# Swapping side chains on a minibinder for a DUF3617 protein

The target was a DUF3617 family protein from Hyphomicrobium, possibly a single domain of it. Its binding site was a face of beta strands bordered by loops, and the binder was a helical protein of 94 residues.

Target sequence: MKTVMPRLLRPIPLGLMGAAIMAIETTKPAGAEELPLRRPGLWQLTTVAETIGMKTFETCITQSDSIITGVGQQNCTTSKVLRLGDELYVDVECKTDSGKQKTSTVLTGDFATWYRAMSKMTFDPPEGGISNMGVTVDGKYLGSKCMP

Starting binder: QESPEEISKDLLKEFLKNNVKYKGEKPDDDKADKGVDAVISEMTKKGVFDDPKKFTEKEVQDILKDKFKENGFKLPHPQLSFLYFLLSQVMPNQ

Modelled complex:
Amino acid sequence: MKTVMPRLLRPIPLGLMGAAIMAIETTKPAGAEELPLRRPGLWQLTTVAETIGMKTFETCITQSDSIITGVGQQNCTTSKVLRLGDELYVDVECKTDSGKQKTSTVLTGDFATWYRAMSKMTFDPPEGGISNMGVTVDGKYLGSKCMP
Amino acid sequence: QESPEEISKDLLKEFLKNNVKYKGEKPDDDKADKGVDAVISEMTKKGVFDDPKKFTEKEVQDILKDKFKENGFKLPHPQLSFLYFLLSQVMPNQ
Repeated sequence: MKTVMPRLLRPIPLGLMGAAIMAIETTKPAGAEELPLRRPGLWQLTTVAETIGMKTFETCITQSDSIITGVGQQNCTTSKVLRLGDELYVDVECKTDSGKQKTSTVLTGDFATWYRAMSKMTFDPPEGGISNMGVTVDGKYLGSKCMP
Repeated sequence: QESPEEISKDLLKEFLKNNVKYKGEKPDDDKADKGVDAVISEMTKKGVFDDPKKFTEKEVQDILKDKFKENGFKLPHPQLSFLYFLLSQVMPNQ
């Protein structure tokens, strides 16, 4: 019988679990938040997806915009935007010619100096053997002046 | 050096070239270039790049499908959806 000290018991004093049981309840209700809008100006975007790898480029945003697609379109329904901690959650489900597409996005950041959007697109039924695709976009604000 | 708008279009072109099929197979570079350039030109003509968010996903996908189909090309639907997502995040509005 190997006598390995139980790592889980030693690093977790019961007193801290008592405080954790009293848990910091978020007083923020789960509910509708507005989608954040990107500050106009020059942004550096890094896009990561299996099909394209990692691509970094600059883009000019001339008007405040939301990065969430499909909102308000007749063939789509949008969930409430839910805040959990520093993250916002939104789902958009759209009817397509071949079925349904759902895009689930987790947003972080202030959309003024930086943001991250982590999206998963799901296809039901799967198409060409593909049931989902993931993409992450990281934005970094470079300044109010677009490219020279 | 290219404007951010041109850089974003070049990214979309690269994505399209890498994913289009011709008669079920990957076309050679010259054929892919011609098919993709025709689609980019049509999207430009219809104003998709000016403000992508005024177009629904279906509207953009139909433009691509129709123009690709004229020349025997096809882009699978998951790639169409990914393109629309990229377009909406990376192309400048206005």

Every structure and outcome here came from computer prediction, with no laboratory measurement. Each variant made two swaps in the running best, and these were carried forward only if predicted binding improved.

## 1. L11F and T44S

The modeled complex suggested that L11F with T44S tightened binding relative to the starting design. In helix 1, Leu11 had rested against the target's Lys55 and Phe57; Phe11 kept both and also reached Ile52. Position 44, in helix 2, made no lasting contact either way. The larger ring plausibly covered more hydrophobic surface, although neither swap was tested alone. This variant became the running best.

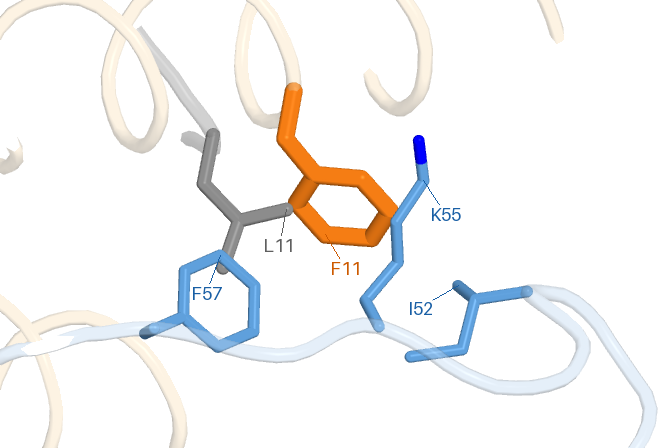
L11F beside target Ile52, Lys55 and Phe57, with the old side chain gray, the new one orange and target residues blue. The close-ups each come from a single predicted structure, whose polar contacts are dashed; some don't hold up in repeat predictions, and the text doesn't count them.

## 2. F15W and N93D

In the F15W and N93D variant, predicted recognition of the target was far poorer than in the running best. Phe15, in helix 1, had touched the target's Ile52, while Asn93, in the tail, had hydrogen-bonded to the target's Thr62. No reliable binding arrangement emerged, so crowding by tryptophan or an unwelcome charge remained guesses.

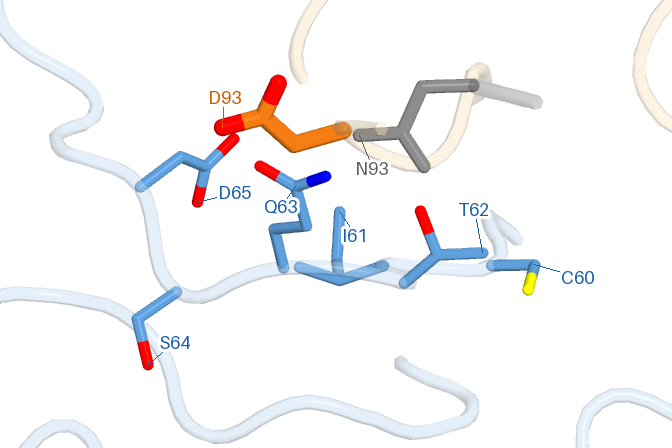
N93D laid onto the earlier pose, near target Thr62, Gln63, Ser64 and Asp65.

## 3. K65L and Q94F

With K65L and Q94F, predicted binding deteriorated sharply. Lys65, in helix 3, had formed a salt bridge with the target's Asp97, which leucine could not supply. The terminal Gln94 had only grazed the target's Thr62. The lost charge pair may have mattered, but the variant could not be placed with confidence.

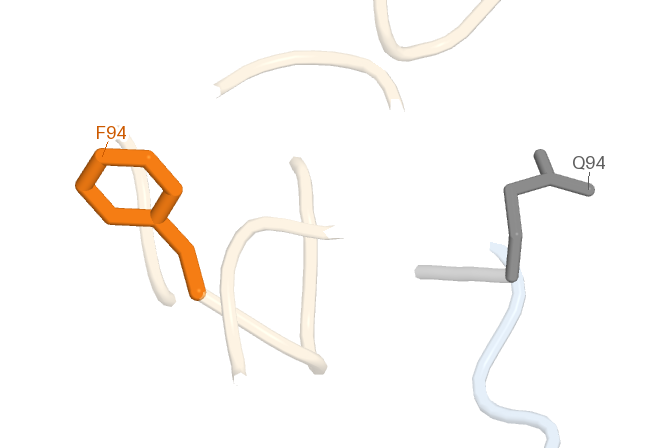
Q94F laid onto the earlier pose, with no target residue near enough to draw.

## 4. H77L and N93S

Expected affinity after H77L and N93S was reduced. In helix 4, His77 had packed against the target's Thr96 and Phe123 and hydrogen-bonded to Gln101 and, through its backbone, Glu127. Leu77 merely leaned on Glu127, while Ser93 retained a backbone hydrogen bond to the target's Thr62. Losing histidine's combination of a flat ring and polar nitrogens was a plausible cause.

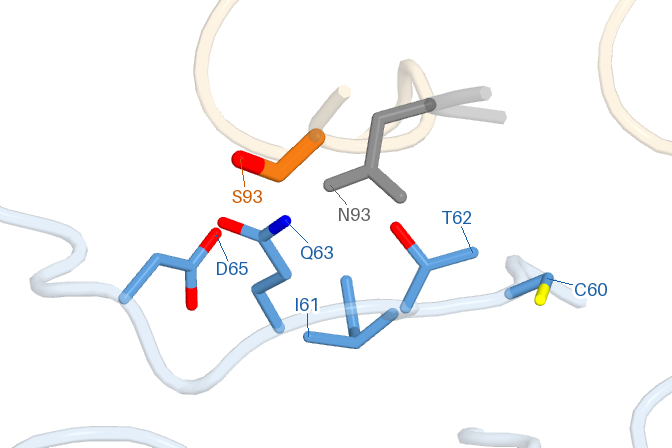
N93S near target Cys60, Thr62, Gln63 and Asp65.

## 5. E57S and N93V

The model suggested that E57S with N93V left binding about unchanged. Glu57, in helix 3, had only brushed the target's Gln73 and Gln101, and Ser57 made no stable contact. Val93 gave up the hydrogen bonds to the target's Thr62. The binder shifted, bringing its Ile7 and Leu86 against the target's Phe57, which may have compensated.

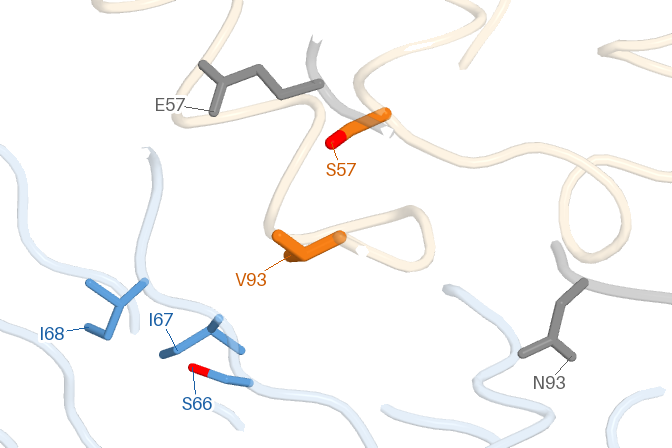
N93V and E57S near target Ser66, Ile67 and Ile68, with the old binder laid onto the new pose.

## 6. K58R and Q61M

In the K58R and Q61M variant, predicted recognition was greatly improved. In helix 3, Lys58 had scarcely reached the target's Asp97, whereas Arg58 formed a salt bridge with it. Arginine's long reach and broad charged tip suit a carboxylate, though Met61 could have helped indirectly despite making no steady contact.

Elsewhere, binder Ile7 met the target's Phe57, binder Asp10 paired with the target's Lys55, and binder Lys53 left both an attraction to the target's Asp65 and a repulsion from Arg38. This variant became the running best.

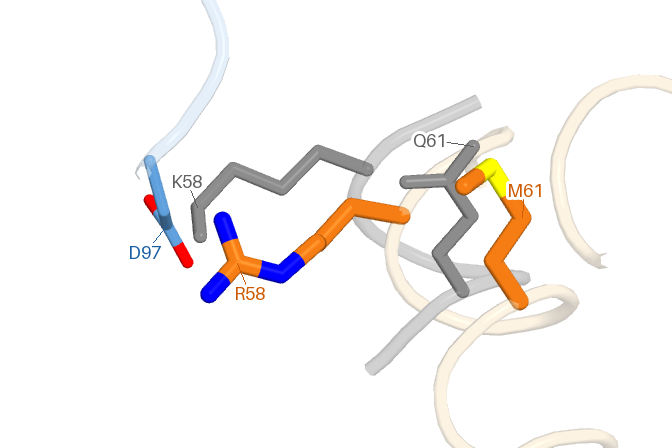
K58R and Q61M with target Asp97.

## 7. H77K and P78V

With H77K and P78V, computed binding fell steeply. Lys77 lost histidine's packing and hydrogen bonds. Pro78 had nestled against the target's Phe123, Glu127 and Ile130, but Val78 only skimmed Glu127. The binder shifted, suggesting that these two rings had together helped seat helix 4.

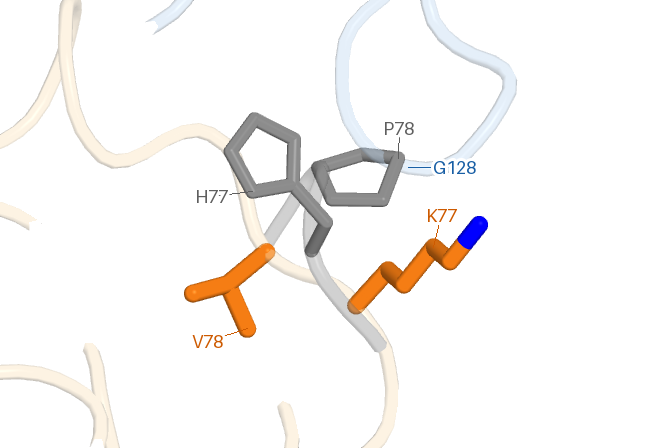
H77K and P78V near target Gly128, with the old binder laid onto the new pose.

## 8. Q1G and Q94N

Predicted affinity after Q1G and Q94N was lower. Gln1 had lain against the target's Met147, whereas Gly1 hardly touched the target. Asn94 lost glutamine's faint contacts with the target's Ser64 and Asp65. Such small changes at the chain ends did not clearly explain the decline.

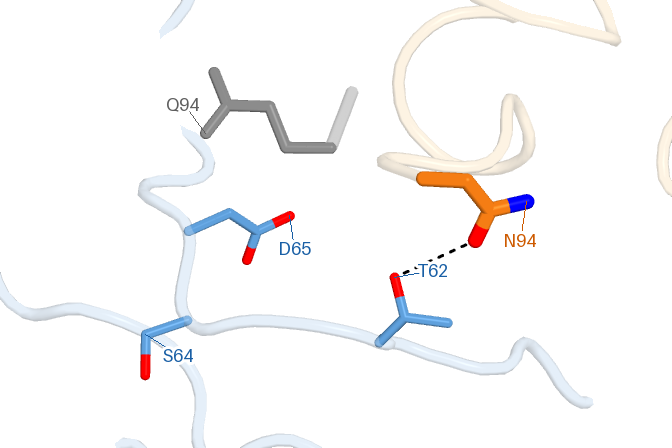
Q94N near target Thr62, Ser64 and Asp65.

## 9. H77P and Q89N

The modeled complex suggested that H77P with Q89N greatly loosened binding. Pro77 kept only a contact with the target's Glu127. Further along helix 4, Gln89 had hydrogen-bonded to the backbone of the target's Ile67; the shorter Asn89 met Arg38 and Val137 instead. These new contacts apparently did not offset the losses, which included binder Asp10's salt bridge.

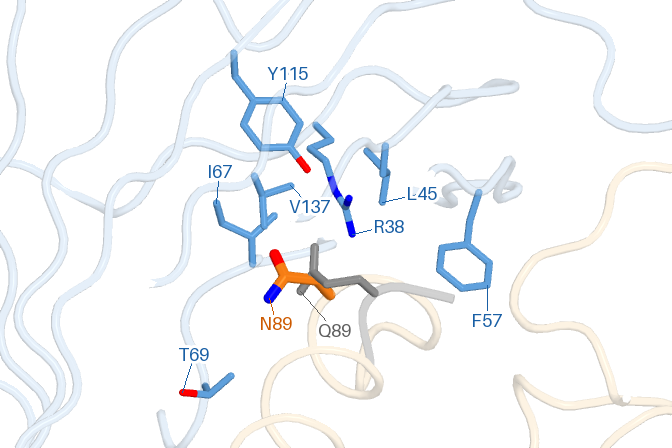
Q89N among target residues including Arg38, Ile67, Thr69 and Val137.

## 10. F15G and E57Q

In the F15G and E57Q variant, modeled recognition was poorer. Phe15 had by now been covering the target's Thr51, Ile52 and Met133, a patch that glycine, lacking a side chain, left almost untouched. Gln57 traded glutamate's hydrogen bond with the target's Gln73 for one to the Gly70 backbone. Lost hydrophobic packing was a likely contributor.

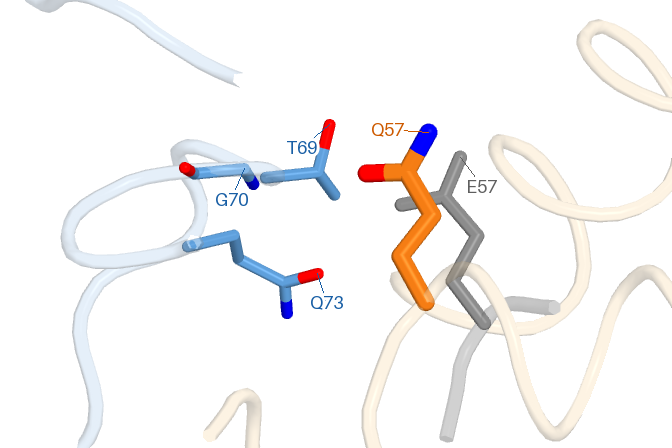
E57Q near target Thr69, Gly70 and Gln73.

## 11. F15N and R58Y

With F15N and R58Y, predicted binding deteriorated severely. The swaps replaced the ring on the target's Ile52 and Met133 with a small polar group and removed the charge facing its Asp97. Either could have hurt, and no trustworthy pose was available to distinguish them.

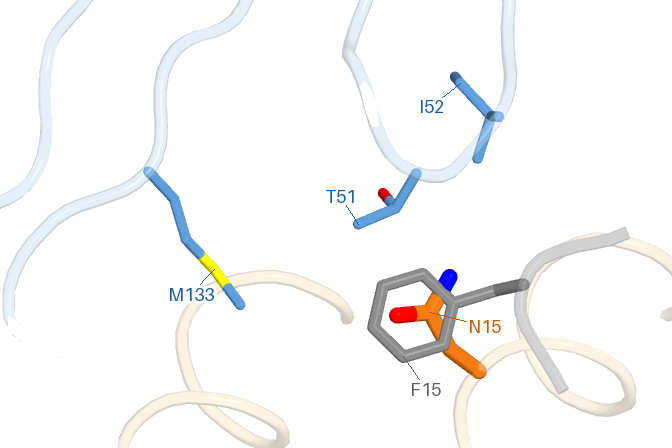
F15N near target Thr51, Ile52 and Met133.

## 12. H77I and N93H

Expected affinity after H77I and N93H was much reduced. Ile77 packed against the target's Ser98, Phe123 and Glu127 but could not hydrogen-bond to Gln101. His93 gained a hydrogen bond to the target's Ser66 backbone, and the binder moved. Hydrophobic packing alone seemed a poor substitute for His77.

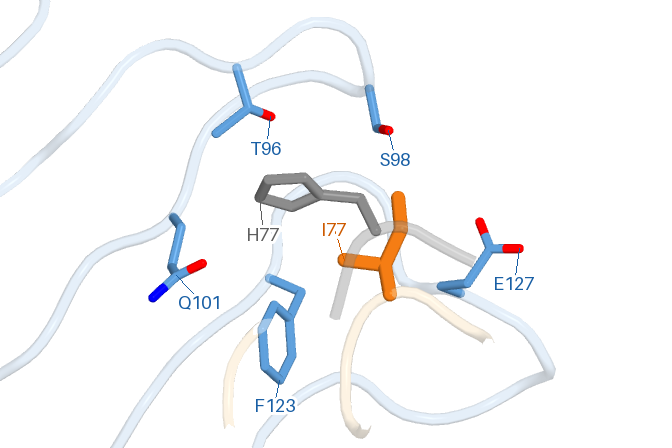
H77I among target Thr96, Ser98, Gln101, Phe123 and Glu127.

## 13. N19T and R58S

The model suggested that N19T with R58S weakened binding substantially. Asn19, in helix 1, had hydrogen-bonded to the backbone of the target's Thr51, and Arg58 had paired with its Asp97. Neither replacement held a contact, probably because each fell short of its partner.

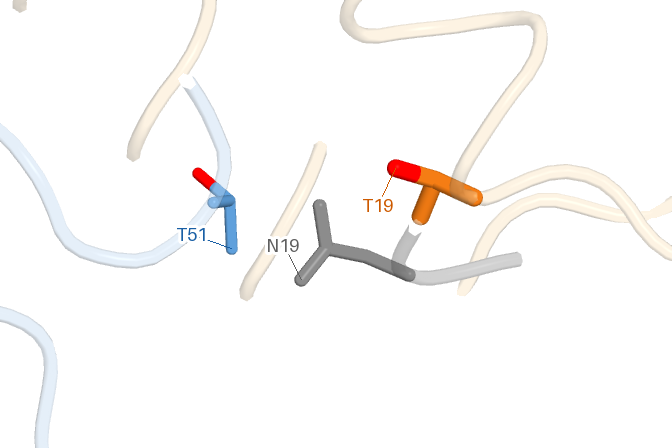
N19T beside target Thr51.

## 14. P76Q and N93Y

In the P76Q and N93Y variant, predicted recognition roughly equaled that of the running best. In the loop before helix 4, Pro76 had touched the target's Glu127 and Gly128; Gln76 kept only Gly128. Tyr93 replaced asparagine's glancing contacts with packing on the target's Gln63 and Asp65 and a backbone hydrogen bond to Thr62. Both positions may have been tolerant, or gains and losses may have canceled.

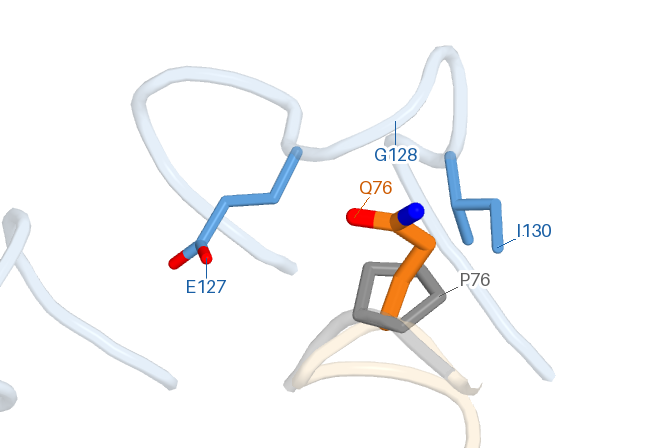
P76Q near target Glu127, Gly128 and Ile130.

## 15. I7L and N19L

With I7L and N19L, computed binding dropped markedly. In helix 1, Leu7 lost isoleucine's contact with the target's Phe57. Leu19 still touched the target's Thr51 but lacked an amide to bond with its backbone. The binder shifted, suggesting that shape and polarity mattered beyond simple hydrophobicity.

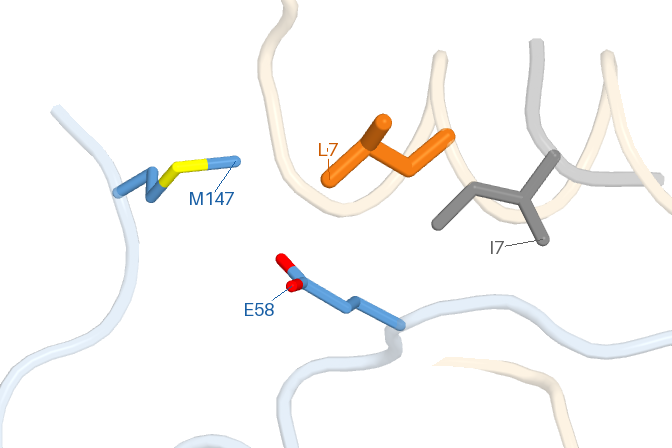
I7L near target Glu58 and Met147, with the old binder laid onto the new pose.

## 16. F11D and Q79I

Predicted affinity after F11D and Q79I was far lower. Phe11 had spanned the target's Thr47, Ile52, Lys55 and Phe57, whereas Asp11 only grazed Lys55, and the pose moved. In helix 4, Ile79 preserved glutamine's contact with the target's Ile130. The likelier cause was a small charged group facing a largely nonpolar patch.

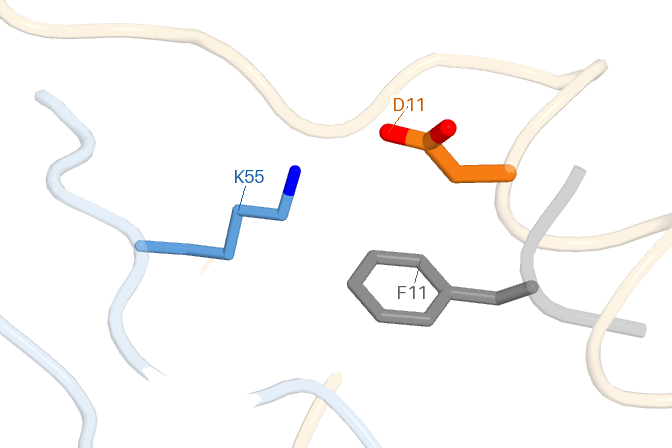
F11D near target Lys55, with the old binder laid onto the new pose.

## 17. F15V and E57I

The modeled complex suggested that F15V with E57I loosened binding greatly. Val15 made only slight contact with the target's Ile52, and Ile57 lost the hydrogen bond to its Gln73. Valine was probably too small, but glycine had cost less in variant 10, so size could not be the whole explanation.

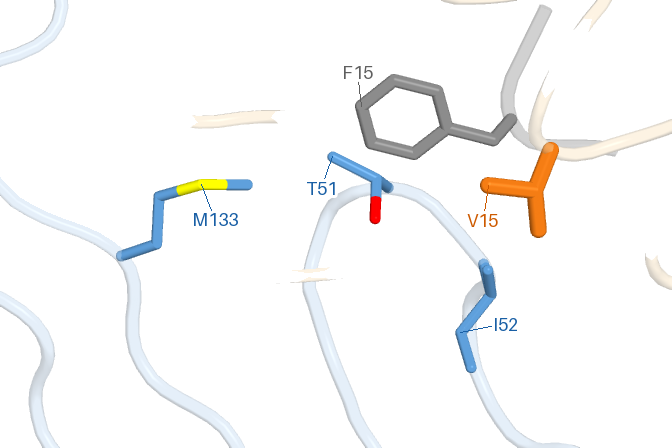
F15V near target Thr51, Ile52 and Met133.

## What the predictions favored

The best design was variant 6, carrying L11F, T44S, K58R and Q61M, with a confidently modeled interface and far better predicted binding than the start.

Final binder: QESPEEISKDFLKEFLKNNVKYKGEKPDDDKADKGVDAVISEMSKKGVFDDPKKFTEREVMDILKDKFKENGFKLPHPQLSFLYFLLSQVMPNQ

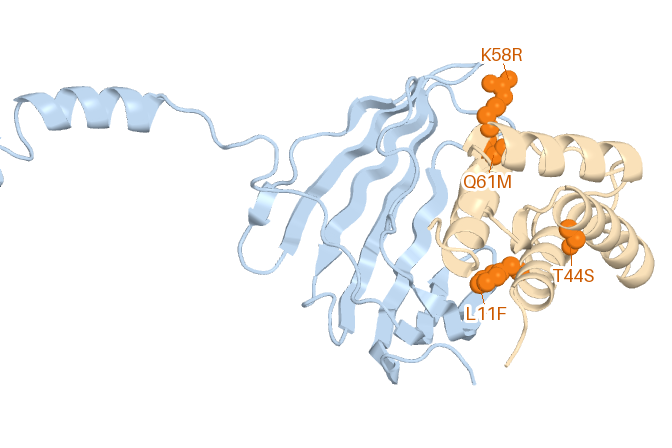
The final complex, with the target pale blue, the binder pale orange and side chains changed from the start as orange spheres.

The predictions favored aromatic cover for the target's hydrophobic face: binder Phe11 over Ile52 and Phe57, and binder Phe15 over Ile52 and Met133. Binder Phe82 and Phe85 covered the target's Met121 and Val135, but were never varied.

Around that core, they favored well-matched polar partners: binder Arg58 for the target's Asp97, Asn19 for its Thr51 backbone, and His77, beside Pro78, for its Gln101 and Phe123. Binder Asp10 and Glu14 paired with the target's Lys55, and many weaker variants lost the Asp10 bridge. Binder positions 76 and 93 accepted some substitutions.

The changes to avoid were replacing His77, shrinking Phe11 or Phe15, and removing Asn19's amide or the positive charges facing the target's Asp97. Because swaps always came in pairs, each of these single-position preferences remained an inference.